Biochemist: The target is an amidase-domain-containing transcriptional regulator from Cyanophyceae, possibly just one domain of it: MRHLIVQLLEGMKTTGPVEQLYTDSFLNAVAVHLLKNHVACKRDIPDYDGGLSRYQLRRTIDYIRTHLDQDIKLADLAELLGMSQYYFCRLFRQSMGVPPYKYIIQQRVEQAKWLLRQPQKISIAAIALECGFANQSALNKHFRNLTGTTPNAYRKRL

The starting binder is this minibinder: SEAEIRALERRLTELRAHLRELQAENAARRRSGLGPLPNNDPIPPTPDSTAALIEDVQERYDDARD

Folding the sequences together gives this model.
């Protein structure tokens, strides 16, 4: 690991700064990931009947958070943890009390609330796309279902 | 899209048929004094894991329909 990092940093002097930035960001993400995995593995008490482990849950939630504005496939979440989609859904449901898709929608609505609080009045349509909804209509539907009000009304009461 | 909705409908239909088969197998196993299908085997699905997947696919279908 250290030798690879040093060689990539020296390559910075012989290649463009954009390529070094991508390389450094990737290596930093890998290092953080390995450290998190190492700590969680040493504490591992696997109990799939009791839901996802603390490590598995943290990995799943982190993946969802960083990809919230994108299509999050069930296959990607299951593969992240090395299990079938069937098992992942069961364990996630046990841990979180809701299916993965419903959790993703809940997180997207929470992100929309945060954006609605910003001093810059971002349009509701733009907020919907930023949060990973297909359109404003999808945001309005889920926002109302989860909060009892529309995004526009929510912003007016801030 | 229409194509996504039809794909999700087909998947739900297939999963529900599979769930009925697995539930029937567990019922037969109970009558014979055998335990239910294992829940921690990553290869074969179980009624519990199949029902959990159906729940997620159903949420996606309901959202896509509207």

Structural biologist: None of these binders has been made or tested, so every structure and outcome is a prediction.

Biochemist: Take phenylalanine in place of Leu53, in the binder's second helix. Is predicted binding better or worse?

Structural biologist: The starting design has no reliable placement on the target, so the leucine has no known partners. Predicted binding is worse. The variant doesn't settle either, leaving no contacts to explain why.

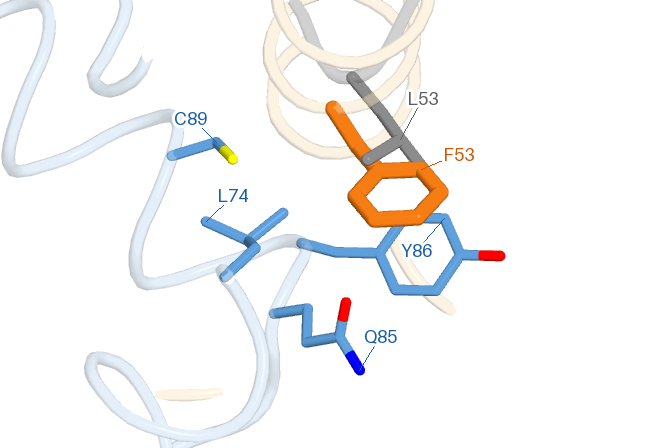
Phenylalanine in place of binder Leu53 near target Leu74, Gln85, Tyr86 and Cys89, with the old side chain gray, the new one orange and target residues blue. Here and below, any dashes link polar atoms that lie close in one sampled model; the text follows the consensus of the predictions, so the two can differ.

Biochemist: With glutamate in place of Leu53, would the binder be expected to lose grip?

Structural biologist: Yes, its modelled grip loosens. A greasy side chain becomes a charged one, but the binding mode remains uncertain.

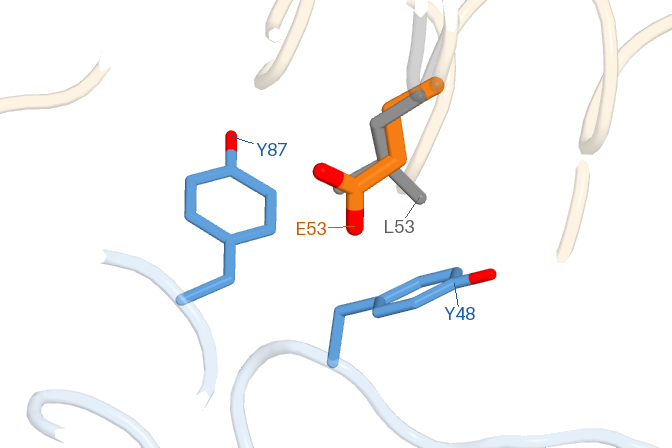
Glutamate in place of binder Leu53 near target Tyr48 and Tyr87, with the old binder overlaid on the new pose.

Biochemist: If I put glutamate in place of Asp41, in the binder's loop, does predicted binding go down?

Structural biologist: The aspartate has no assignable contacts, and no, the prediction holds steady. The longer side chain rests against target Tyr87 without evident benefit, so the start remains the best design so far.

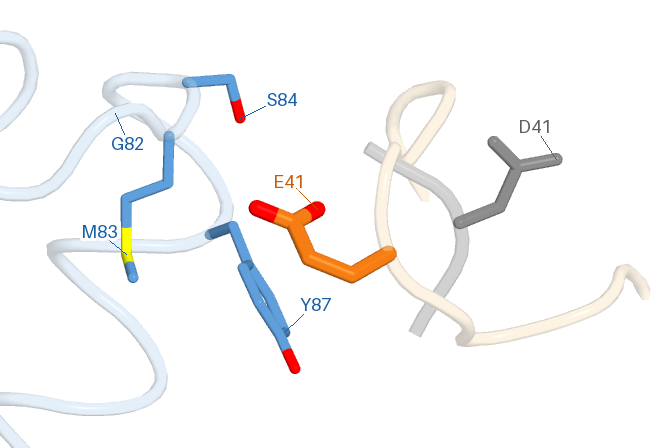
Glutamate in place of binder Asp41 near target Gly82, Met83, Ser84 and Tyr87.

Biochemist: Does arginine in place of Glu59, in the second helix, make a stronger or weaker binder?

Structural biologist: The glutamate's partners are unknown. Weaker, by prediction. Reversing the charge yields no dependable complex, so the cause is unclear.

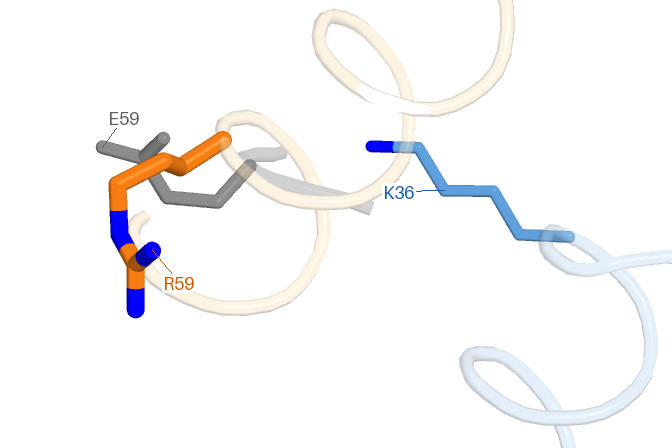
Arginine in place of binder Glu59 near target Lys36, with the old binder overlaid on the new pose.

Biochemist: Tyrosine in place of Asp56, on the same helix: gain, loss or wash?

Structural biologist: I can't place the aspartate against the target either. It's a predicted loss, and the variant finds no definite site.

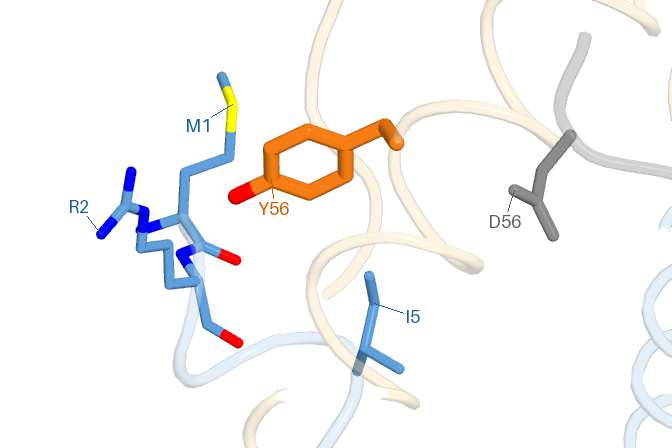
Tyrosine in place of binder Asp56 near target Met1, Arg2 and Ile5, with the old binder overlaid on the new pose.

Biochemist: What's the computed effect of asparagine in place of Asp63, near that helix's end?

Structural biologist: This aspartate's contacts are also undefined. Negative. Asparagine keeps the size but drops the charge, hinting that charge matters, though no settled structure shows it.

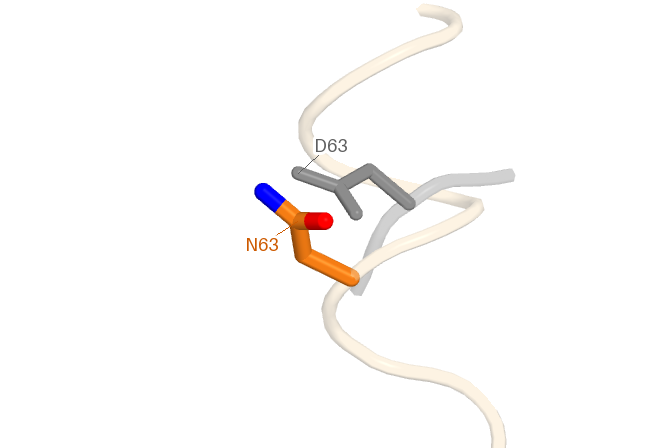
Asparagine in place of binder Asp63, with the old binder overlaid on the new pose and no target residue close enough to draw.

Biochemist: Does serine in place of Asp63 bind better or worse than the best design so far?

Structural biologist: Worse; predicted binding drops. The placement stays uncertain, but a smaller neutral polar group seems no substitute for the acid either.

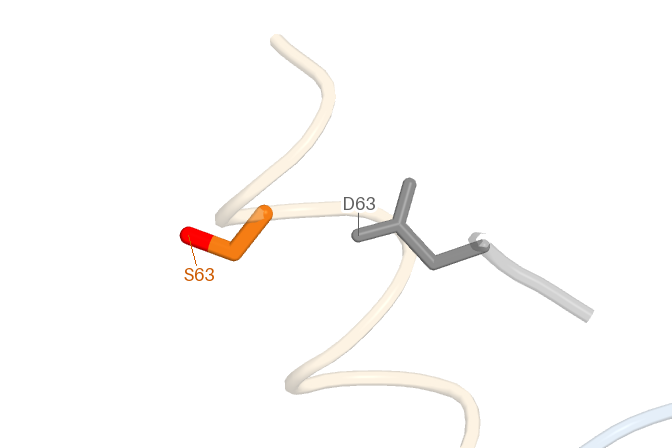
Serine in place of binder Asp63, with the old binder overlaid on the new pose and no target residue close enough to draw.

Biochemist: Would tryptophan in place of Asp56 loosen the grip?

Structural biologist: Yes, it's expected to. As with tyrosine, no credible complex emerges, so I can only suspect that large rings don't suit this position.

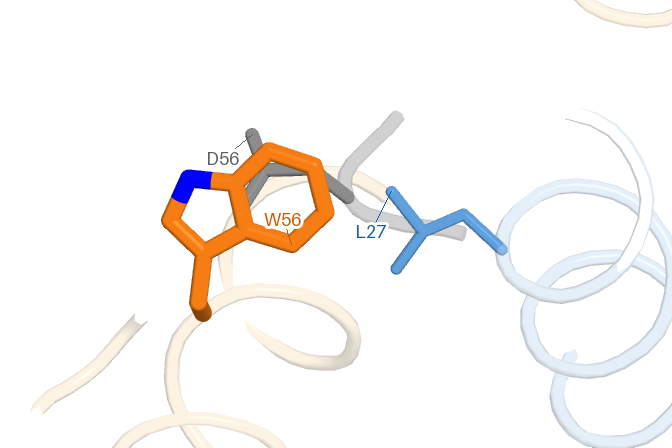
Tryptophan in place of binder Asp56 near target Leu27, with the old binder overlaid on the new pose.

Biochemist: And with phenylalanine in place of Glu59, does predicted binding go down?

Structural biologist: No, it goes up, and this becomes the best design so far. The binder now has a defined placement, with Phe59 against target Tyr101 and Lys102. A tyrosine ring and a lysine's hydrocarbon stretch offer a nonpolar surface, which probably suits phenylalanine better than either glutamate or arginine.

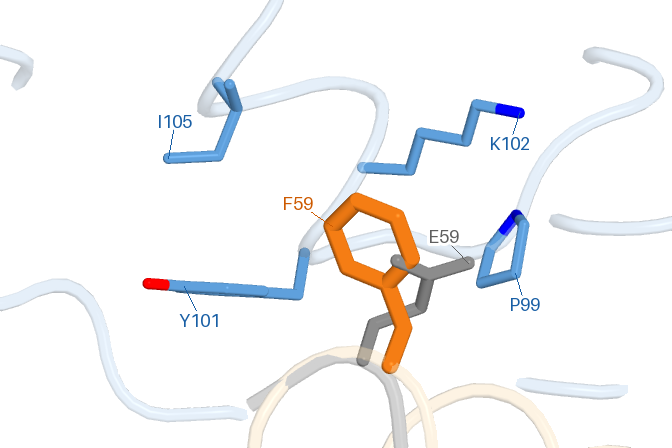
Phenylalanine in place of binder Glu59 near target Pro99, Tyr101, Lys102 and Ile105.

Biochemist: Keeping Phe59, is the binder stronger or weaker with phenylalanine in place of Leu15?

Structural biologist: That leucine, in the first helix, leans on target Tyr86. The variant is predicted to be weaker and loses its defined placement. Both side chains are hydrophobic, so the ring's bulk or shape is the likely trouble.

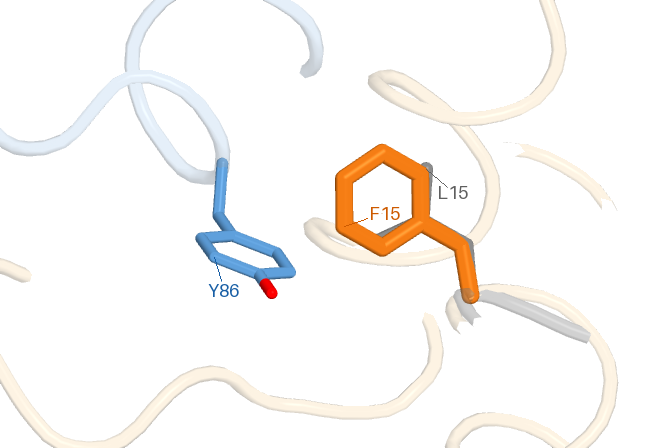
Phenylalanine in place of binder Leu15 near target Tyr86, with the variant overlaid on the earlier pose.

Biochemist: Is lysine in place of Glu55 a gain, a loss or a wash?

Structural biologist: From the second helix, Glu55 lies against target Arg93 and Pro99 and forms a salt bridge with the arginine. It's a computed loss, and the complex becomes uncertain. Lysine presumably turns that attraction into repulsion.

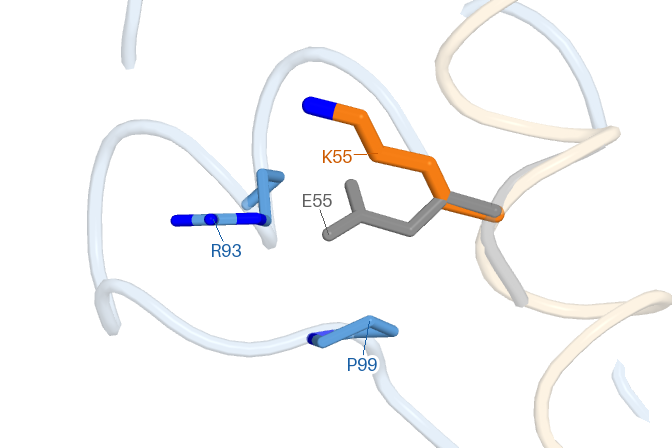
Lysine in place of binder Glu55 near target Arg93 and Pro99, with the variant overlaid on the earlier pose.

Biochemist: What's the predicted effect of leucine in place of His18?

Structural biologist: This first-helix histidine only grazes target Tyr86. The effect is neutral. Leucine sits more fully against the tyrosine and the binder shifts, but extra contact need not bring an advantage. His18 stays.

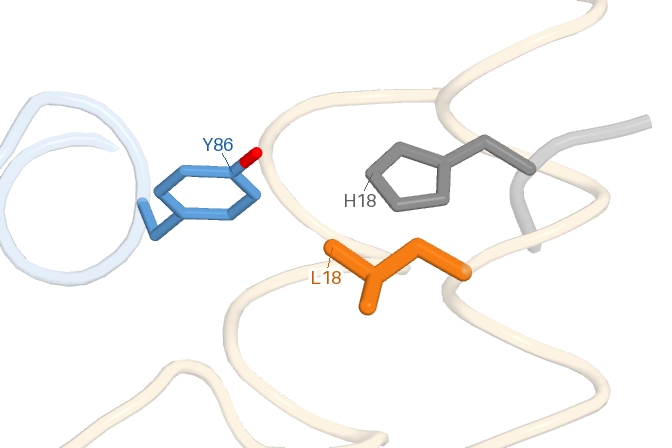
Leucine in place of binder His18 near target Tyr86.

Biochemist: Is alanine in place of Asp63 better or worse?

Structural biologist: Asp63 now touches and hydrogen-bonds to target Tyr101 and His142. It also salt-bridges to target Lys141 and bonds to it through its own backbone. Predicted binding is worse, with no trustworthy placement. Alanine cannot make those side-chain bonds, and the earlier asparagine and serine results also point to a need for the charge.

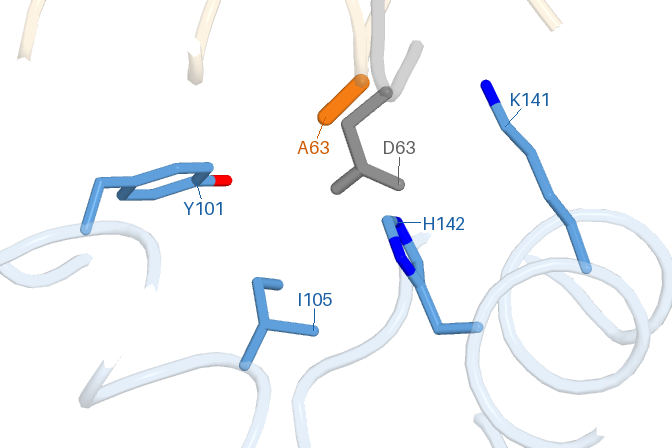
Alanine in place of binder Asp63 near target Tyr101, Ile105, Lys141 and His142.

Biochemist: With Phe59 present, would phenylalanine in place of Leu53 cost any grip?

Structural biologist: Here Leu53 nestles against target Tyr86. Yes, the modelled grip loosens, and the binder no longer settles. The spot seems to fit leucine's compact, branched shape better than a rigid ring.

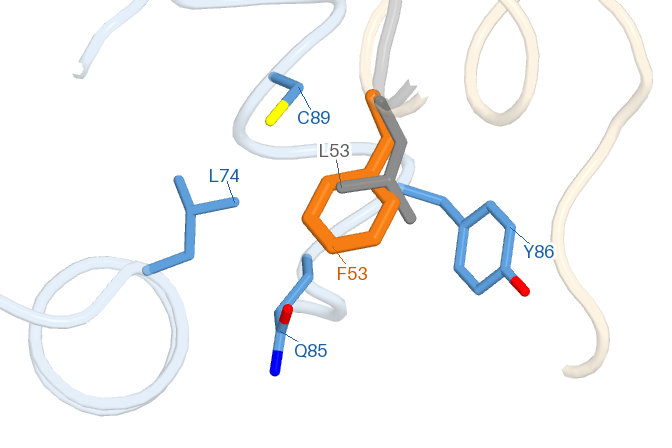
Phenylalanine in place of binder Leu53 near target Leu74, Gln85, Tyr86 and Cys89, with the variant overlaid on the earlier pose.

Biochemist: If I introduce leucine in place of Pro44, does predicted binding fall?

Structural biologist: That loop proline makes no consistent contact with the target. No, it rises greatly, giving a new best design so far. Leucine makes no lasting contact either, but binder Pro42 gains hydrogen bonds through its backbone to target Ser84, including to the serine's backbone, and binder Asp48 now meets target Arg90. Proline restricts backbone angles, so removing it may let the loop fit the surface better.

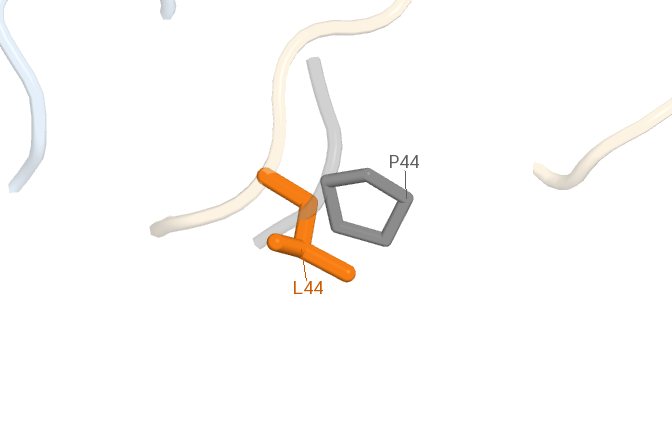
Leucine in place of binder Pro44, with no target residue close enough to draw.

Biochemist: Carrying Leu44 and Phe59, is it stronger or weaker with isoleucine in place of Ser49?

Structural biologist: Ser49, early in the second helix, sits against target Tyr86 and Arg90. The prediction is much weaker. The binder shifts, with Ile49 touching target Tyr48, Tyr86 and Tyr87. Binder His18, Asn40 and Ile43 pick up target Leu21, Tyr48 and Ala29 respectively, but the Pro42 bonds to Ser84 and the Asp48 contact with Arg90 disappear. I infer that the original spot has room only for something small.

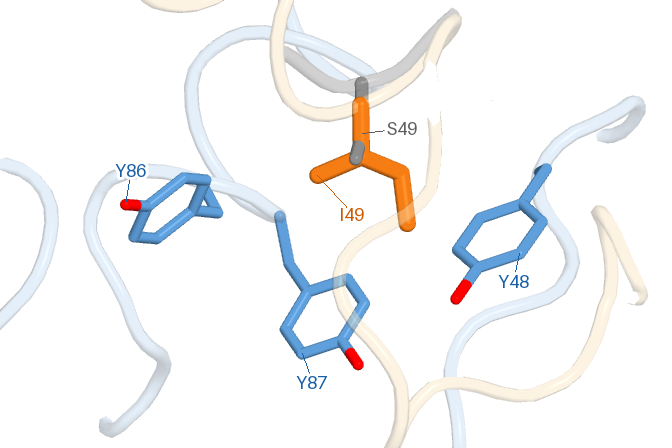
Isoleucine in place of binder Ser49 near target Tyr48, Tyr86 and Tyr87, with the old binder overlaid on the new pose.

Biochemist: On the best design so far, is glutamate in place of Leu53 a gain, loss or wash?

Structural biologist: The leucine still rests on target Tyr86. It's a predicted loss. Glutamate touches target Leu74, Gln85 and Cys89, and hydrogen-bonds to Gln85 and the Tyr86 backbone. Binder His18 gains a hydrogen bond to Tyr86, binder Arg60 salt-bridges to target Asp71, and binder Asp56 trades Cys89 for Leu74. These additions probably don't repay partly burying a charge and giving up leucine's fit against the ring.

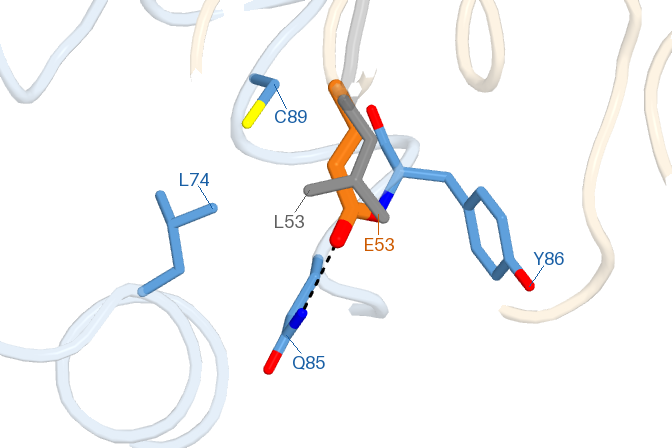
Glutamate in place of binder Leu53 near target Leu74, Gln85, Tyr86 and Cys89.

Biochemist: What's the computed effect of phenylalanine in place of Asp56?

Structural biologist: Asp56 tucks against target Cys89, Pro99 and Pro100 and hydrogen-bonds to the backbone of Tyr101. Strongly negative, and no reliable complex remains. Phenylalanine cannot supply that bond and probably crowds the site, which would also fit the tyrosine and tryptophan results.

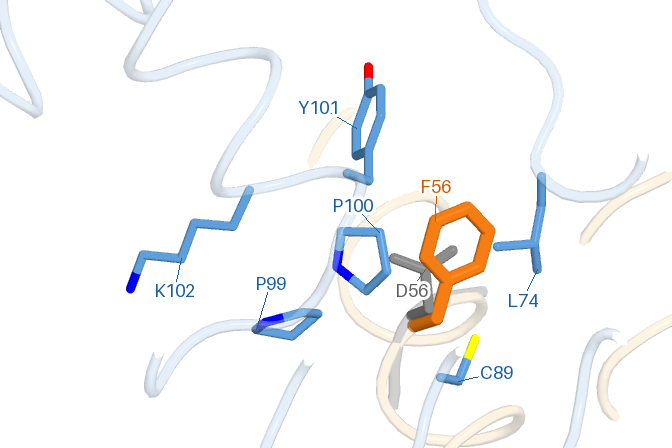
Phenylalanine in place of binder Asp56 near target Leu74, Cys89, Pro99, Pro100, Tyr101 and Lys102.

Biochemist: Which design comes out best overall?

Structural biologist: The one with leucine in place of Pro44 and phenylalanine in place of Glu59. Its modelled interface is well defined, and it is predicted to bind far better than the start: SEAEIRALERRLTELRAHLRELQAENAARRRSGLGPLPNNDPILPTPDSTAALIEDVQFRYDDARD

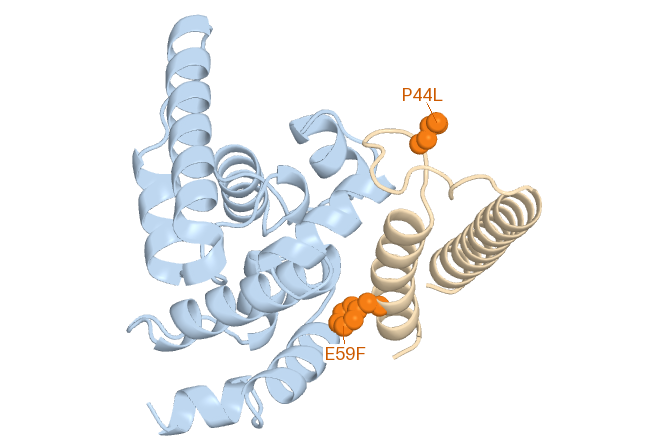
The whole final complex, with the target pale blue, the binder pale orange and side chains that differ from the start as orange spheres.

Biochemist: So what does this target want from a binder?

Structural biologist: The predictions favor a helix, the binder's second, that pairs nonpolar packing with well-placed acids. They favor phenylalanine at binder position 59 against target Tyr101 and Lys102, and leucines at 15 and 53 against target Tyr86. Binder position 49 seems to need a small residue such as serine beside target Tyr86 and Arg90.

The favored acids are binder Glu55 for target Arg93, Asp56 for the Tyr101 backbone, and Asp63 for Tyr101, Lys141 and His142. In the binder's loop, leucine is preferred to proline at 44, apparently because it lets Pro42 bond to target Ser84.

The predictions argue against aromatic rings at binder positions 15, 53 and 56, bulk at 49, an acid at 53, positive charge at 55 or 59, and removing the charge at 63. They favor keeping these fits over adding contacts that disturb them.